# Mutations in a minibinder against a C-type lysozyme inhibitor domain-containing protein

The target is a C-type lysozyme inhibitor domain-containing protein from Gammaproteobacteria.

Target sequence: MKKLIMAILLSIAVPAIAQAKPATCQIEDSGKTIYKGKCNFDPQGNGSFYISHPSFAKKLNFEGIMVWIESKDQAVVQATKLSGGASTWGEATRSQKEKACWVGDWFKVCTWAQ

Starting binder: MEFSKEERRKIFFQMMNELREKLPERLRKFLKPASFYDAFMSKDGMEIAYKEIEDLIAKLEAQ

All structures and outcomes here are computed rather than measured, and real binding may differ.

## R9L

Following R9L, the target is predicted to be bound worse than by the reference, the best design so far and here the starting binder. R9, in binder helix 1, lies against target Y50, whereas the leucine mutant cannot be docked reliably. Arginine's reach or charge may be needed, and R9 stays.

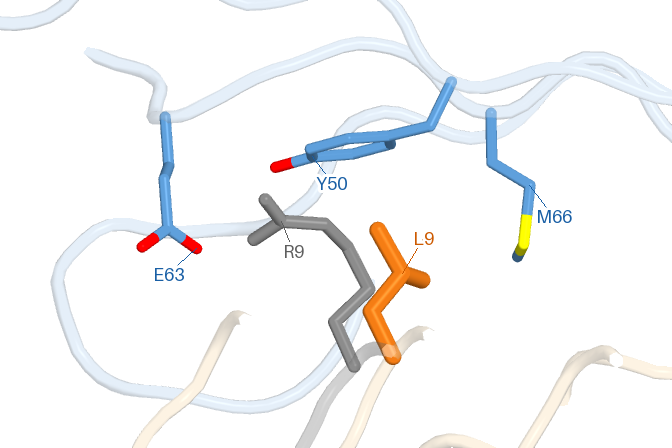
R9L near target Y50, E63 and M66, with the old side chain in gray, the new one in orange and target residues in blue. Dashes in these pictures mark polar contacts in a single prediction; some don't hold up in repeat predictions, and the text doesn't count them.

## I11A

The predicted effect of I11A on binding is neutral. In helix 1, isoleucine contacts target P15, while alanine only grazes target I12. Binder M15 picks up a contact with I12, which may offset the lost hydrophobic bulk. The reference is unchanged.

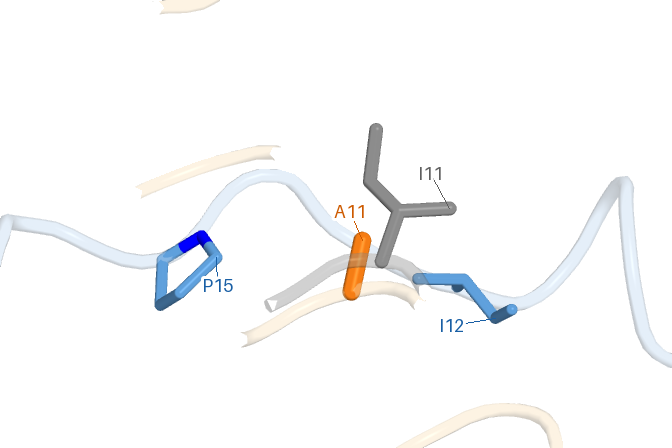
I11A with target I12 and P15.

## E6D/K10H/E18P

E6D/K10H/E18P, all in helix 1, likely leaves complex formation unaffected. H10 replaces lysine's salt bridge to target D42 with a hydrogen bond to target Q44 and contact with target I17. P18 loses target I8, and D6 gives up a marginal contact. The binder shifts and gains polar contacts with target E70 and N46, so gains and losses may cancel. The mutations are not kept.

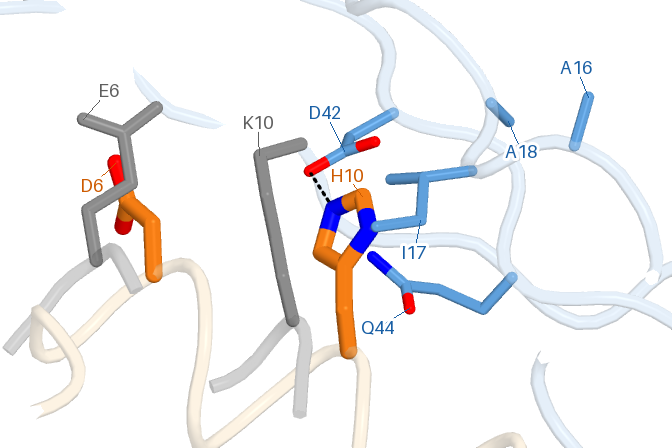
K10H and E6D with target I17, D42 and Q44.

## K32Q

Following K32Q, the target is expected to be bound about as well as by the reference. This loop lysine only brushes target E70, and glutamine is similarly peripheral to target E70 and V76. The charge appears to contribute little in this pose, and K32 stays.

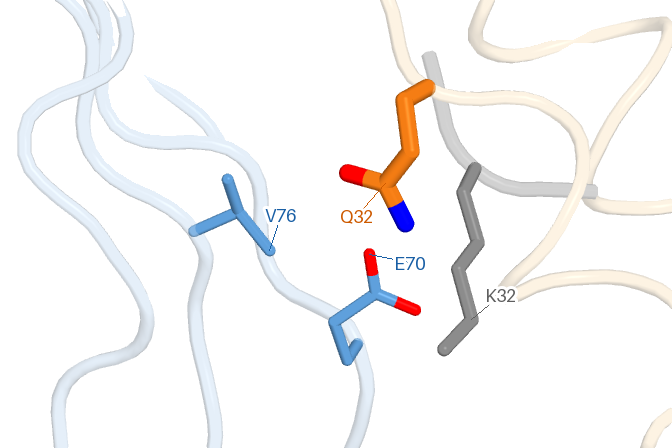
K32Q with target E70 and V76.

## L19I

The modelled effect of L19I on binding is neutral. Both side chains reach from helix 1 to target I8, so this hydrophobic contact seems to tolerate either branching pattern. The reference keeps L19.

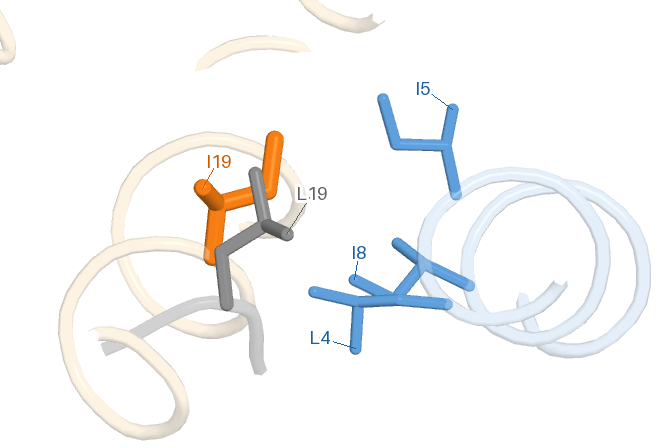
L19I with target L4, I5 and I8.

## F13V

F13V likely favors complex formation, and by a large margin. F13, in helix 1, rests on Q44, M66 and W68 of the target's strands, and valine retains Q44 and W68. In binder helix 3, A34 and Y37 now reach W68, and Y37 also meets target Q78.

The smaller side chain plausibly lets helix 3 settle around the tryptophan, outweighing losses such as the salt bridge from binder K5 to target E63. This mutant becomes the reference.

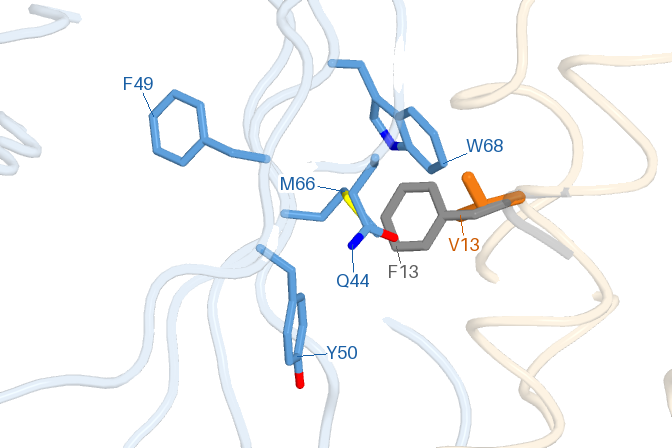
F13V with target Q44, M66 and W68.

## E18A/Y50R/E61D

Following E18A/Y50R/E61D, the target is predicted to be bound far worse than by the reference. A18 loses target I8, as do its helix 1 neighbors L19 and K22. In binder helix 4, D61 no longer reaches target M1, and R50 keeps tyrosine's contact with target L9 but puts a charge beside it.

Poorer coverage of the target's hydrophobic N-terminal helix may be responsible, although the earlier mutant containing E18P lost similar I8 contacts without penalty. No single mutation can be blamed, and none is kept.

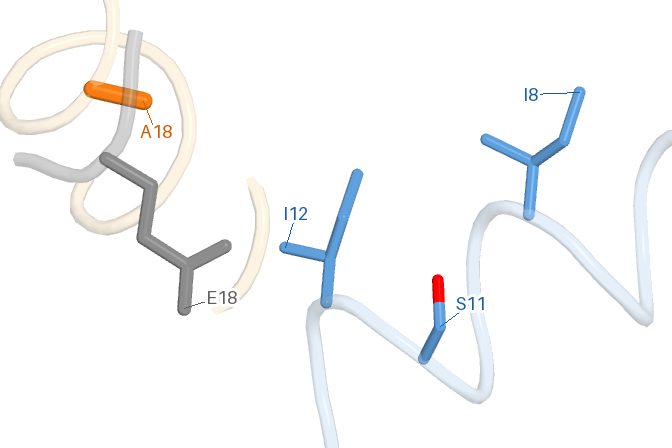
E18A with target I8, S11 and I12.

## K32Q/I57K/E61D

The predicted effect of K32Q/I57K/E61D on binding is strongly negative. In the reference, I57 and E61 of helix 4 both touch target M1, but the mutant has no dependable placement. K32Q alone is neutral in the starting binder, which casts suspicion on the other mutations without separating them. Lysine in particular may be a poor partner for a nonpolar methionine. The reference stands.

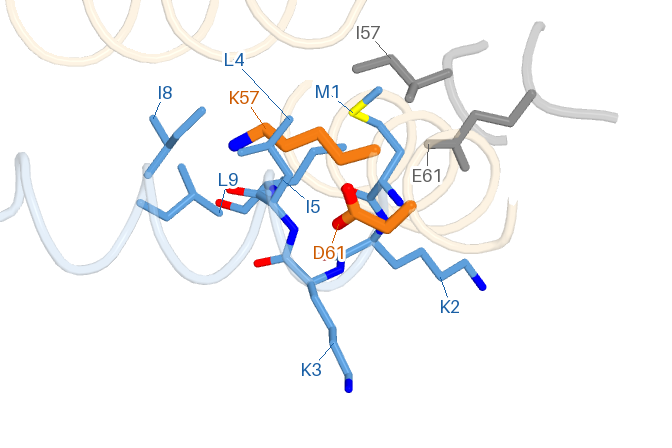
I57K and E61D, overlaid on the reference pose, with target M1, K2 and I5.

## D38S

D38S likely disfavors complex formation. From helix 3, both aspartate and serine touch target A86 and hydrogen-bond to its backbone, so the local contacts do not explain the decline. A carboxylate may simply be the stronger hydrogen-bond acceptor. D38 is retained.

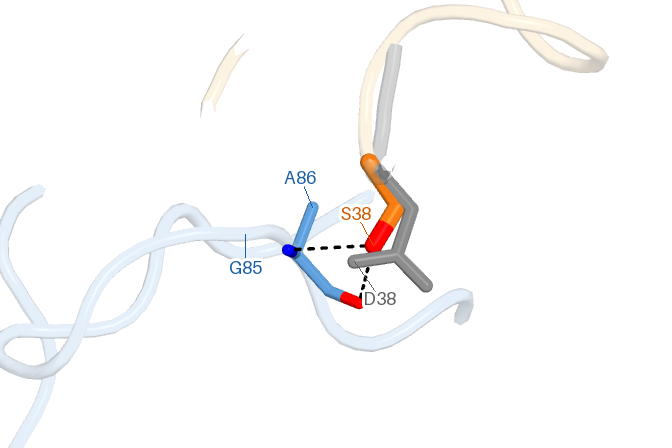
D38S with target G85 and A86.

## F12I/Y37A/I57V

Following F12I/Y37A/I57V, the target is expected to be bound far worse than by the reference. Binder F12 normally contacts target W68, and I57 contacts target M1. Y37 spans target M66, W68, Q78 and A86 and hydrogen-bonds to target T80.

With all three side chains reduced, no credible complex emerges. The loss of tyrosine's broad ring and hydroxyl is a plausible cause, though it is not tested alone. The mutant is discarded.

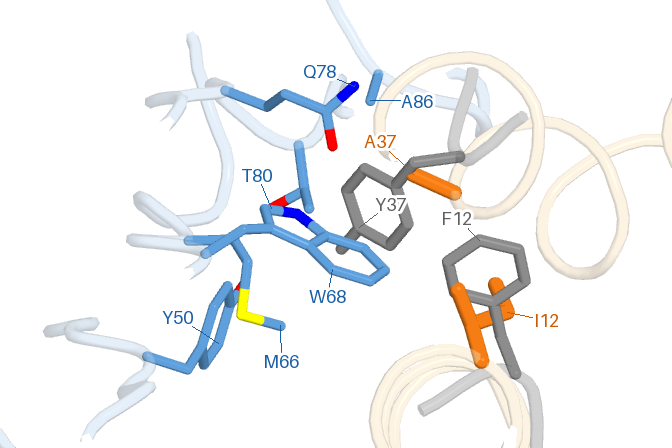
Y37A and F12I with target M66, W68, Q78, T80 and A86.

## K5S/L27K/P33F

The computed effect of K5S/L27K/P33F on binding is positive. At the start of helix 1, K5 lies along target E63 and hydrogen-bonds to the backbone of target L82, whereas S5 hydrogen-bonds directly to E63. In helix 3, F33 keeps proline's contact with target W68 while offering it a larger, aromatic face. Position 27, in helix 2, has no lasting target contact before or after.

Binder K32 also gains a salt bridge to target E70, while binder K22 leaves target L4 and I8. The benefit cannot be assigned to one mutation, and all three enter the new reference.

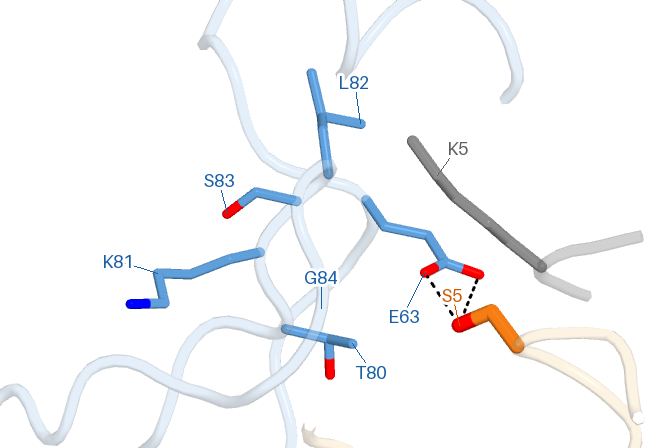
K5S with target E63 and L82.

## D38S, revisited

D38S likely disfavors complex formation in this reference too. Serine again preserves the contact and backbone hydrogen bond with target A86. The repeated result supports a preference for aspartate that the contacts alone do not reveal, and D38 stays.

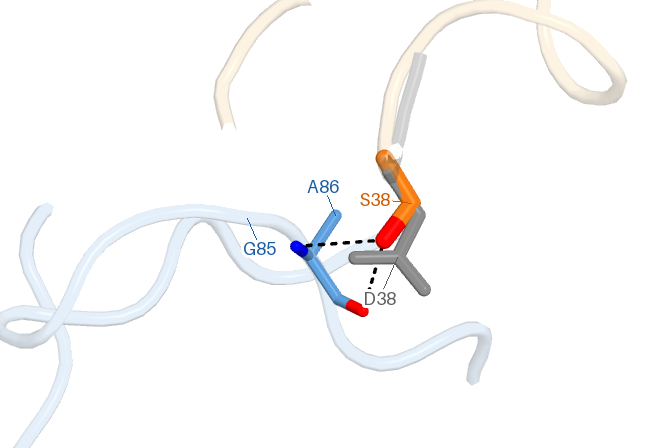
D38S with target G85 and A86.

## Q14L

Following Q14L, the target is predicted to be bound worse than by the reference. Q14, in helix 1, rests against target I8, but leucine makes only glancing contact with target I12. The binder moves, its A34 loses target W68, and its E6 approaches the like-charged target D42. Added hydrophobicity appears not to help when it disturbs the fit elsewhere, and Q14 stays.

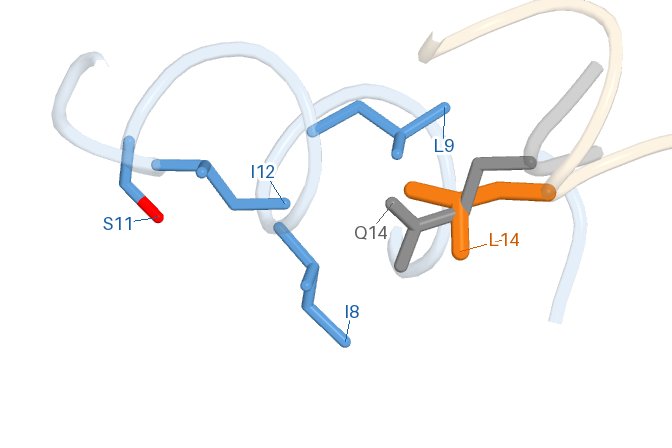
Q14L with target I8 and I12.

## F12Y

The expected effect of F12Y on binding is neutral. Either ring extends from helix 1 to target W68, suggesting room for the hydroxyl. Binder N17 loses its hydrogen bond to the target Q44 backbone and binder A34 loses W68, without evident cost. The reference keeps F12.

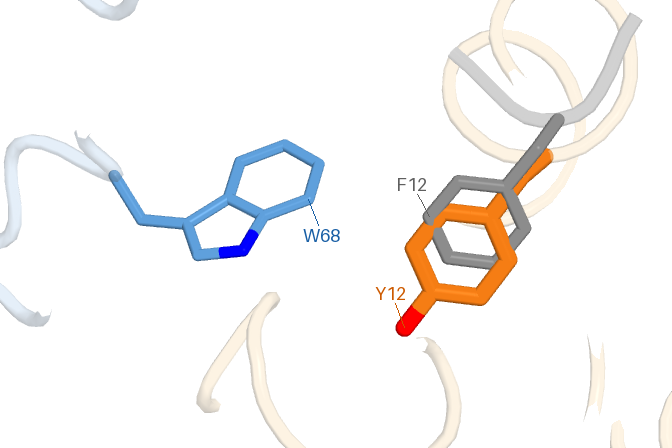
F12Y with target W68.

## I11W/R20N/M41S

I11W/R20N/M41S likely disfavors complex formation strongly. In the reference, I11 contacts target L9 and R20 skims target N46, while M41 of helix 3 lies against target G85 and shares a backbone hydrogen bond with it.

The mutant's position is too uncertain to assign contacts. Tryptophan could crowd the target helix, or serine could leave G85 uncovered, but these effects are not separated. None of the mutations is carried forward.

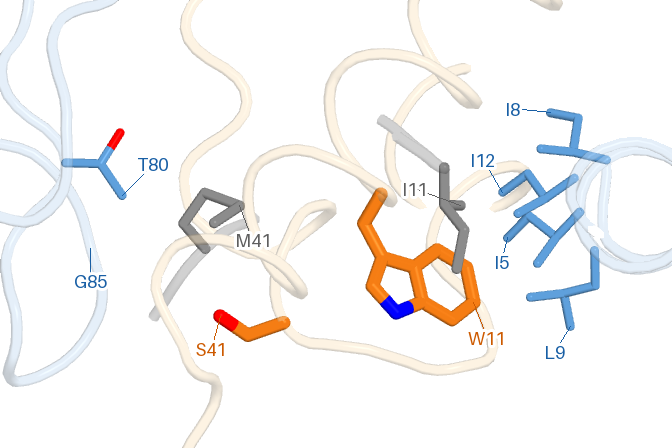
M41S and I11W, overlaid on the reference pose, with target L9, I12 and G85.

## S42D

Following S42D, the target is predicted to be bound about as well as by the reference. In the loop after helix 3, serine and aspartate alike sit at the fringe of target G84 and G85. The added charge apparently finds no partner, and S42 stays.

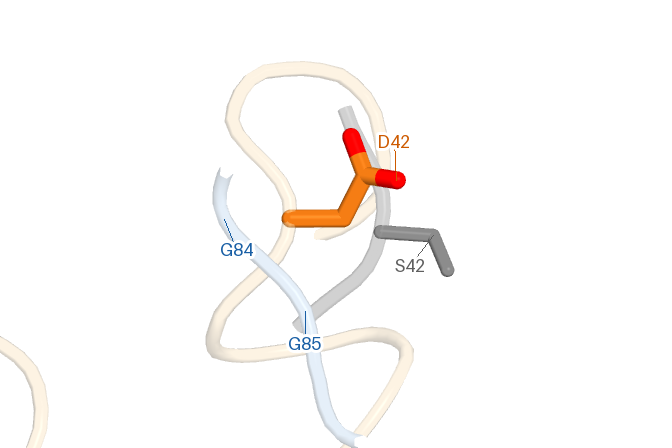
Binder S42D with target G84 and G85.

## R9Y

The predicted effect of R9Y on binding is strongly negative. In the current reference, R9 forms a salt bridge with target D42 and lies across target Y50 and M66. Tyrosine, like leucine earlier, yields no trustworthy docking. Both results suggest that the site needs a long, positively charged side chain and that nonpolar surface is no substitute. R9 is retained.

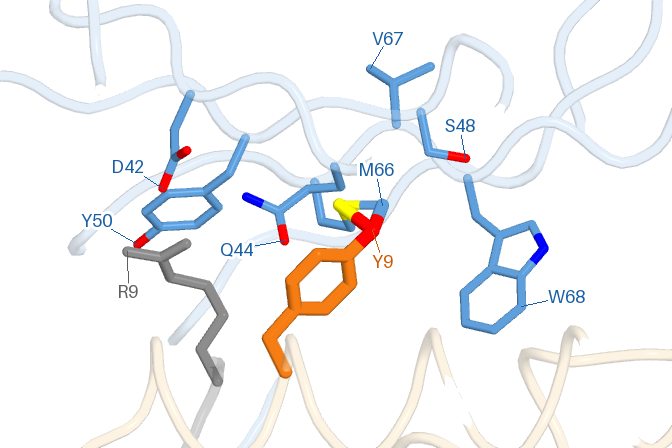
R9Y with target D42, Y50 and M66.

## S5P/A34K/Y50E

S5P/A34K/Y50E likely disfavors complex formation by a wide margin. In the reference, S5 hydrogen-bonds to target E63, and A34 nestles against target W68 and V76 with a backbone hydrogen bond to target Q78. Binder Y50 covers target M1, K2 and I5.

No well-defined complex is obtained for the mutant. Proline removes the hydroxyl, lysine may overfill a tight site, and glutamate removes an aromatic face, so any of them could contribute. The reference stands.

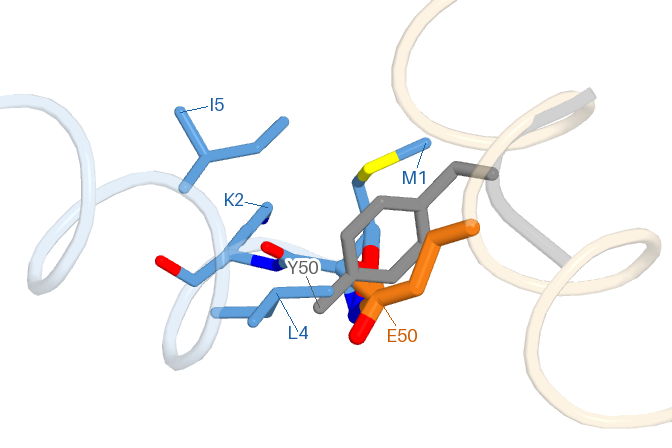
Binder Y50E with target M1, K2 and I5.

## The resulting design

The best design carries K5S/F13V/L27K/P33F. It is predicted to bind far better than the starting binder, and its interface is modelled with confidence.

Final binder: MEFSSEERRKIFVQMMNELREKLPERKRKFLKFASFYDAFMSKDGMEIAYKEIEDLIAKLEAQ

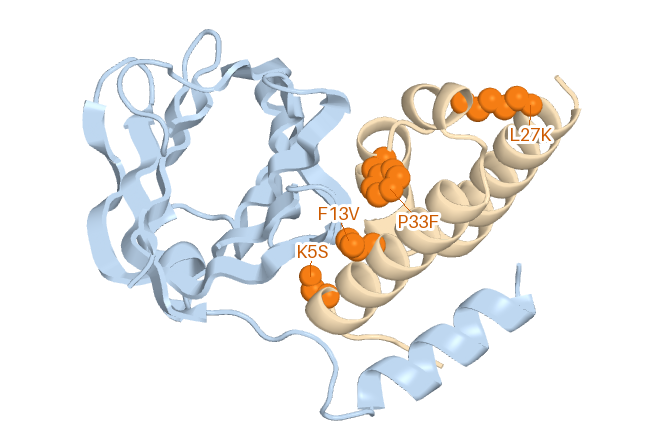
The final complex, with the target in pale blue, the binder in pale orange and side chains that differ from the start as orange spheres.

## What the target wants from a binder

The predictions favor close nonpolar packing around target W68, supplied by binder F12, V13, F33, A34 and Y37. The clearest gain comes from valine in place of phenylalanine at position 13, while position 12 accepts phenylalanine or tyrosine. Aromatic Y37 and small A34 appear worth keeping, although they are changed only alongside other residues.

Around this core, the predictions favor arginine at binder position 9, facing target D42 and Y50, and aspartate at 38, against the target A86 backbone. Binder S5 and K32 add polar links to target E63 and E70, though their separate value is unproven. The target's N-terminal helix is covered by the largely nonpolar binder I11, M15, L19 and Y50, together with Q14.

The substitutions to avoid, on these predictions, are leucine or tyrosine at 9, leucine at 14 and serine at 38. Introducing charges at 50 or 57 in helix 4 also looks unfavorable, though that evidence comes only from combined mutations.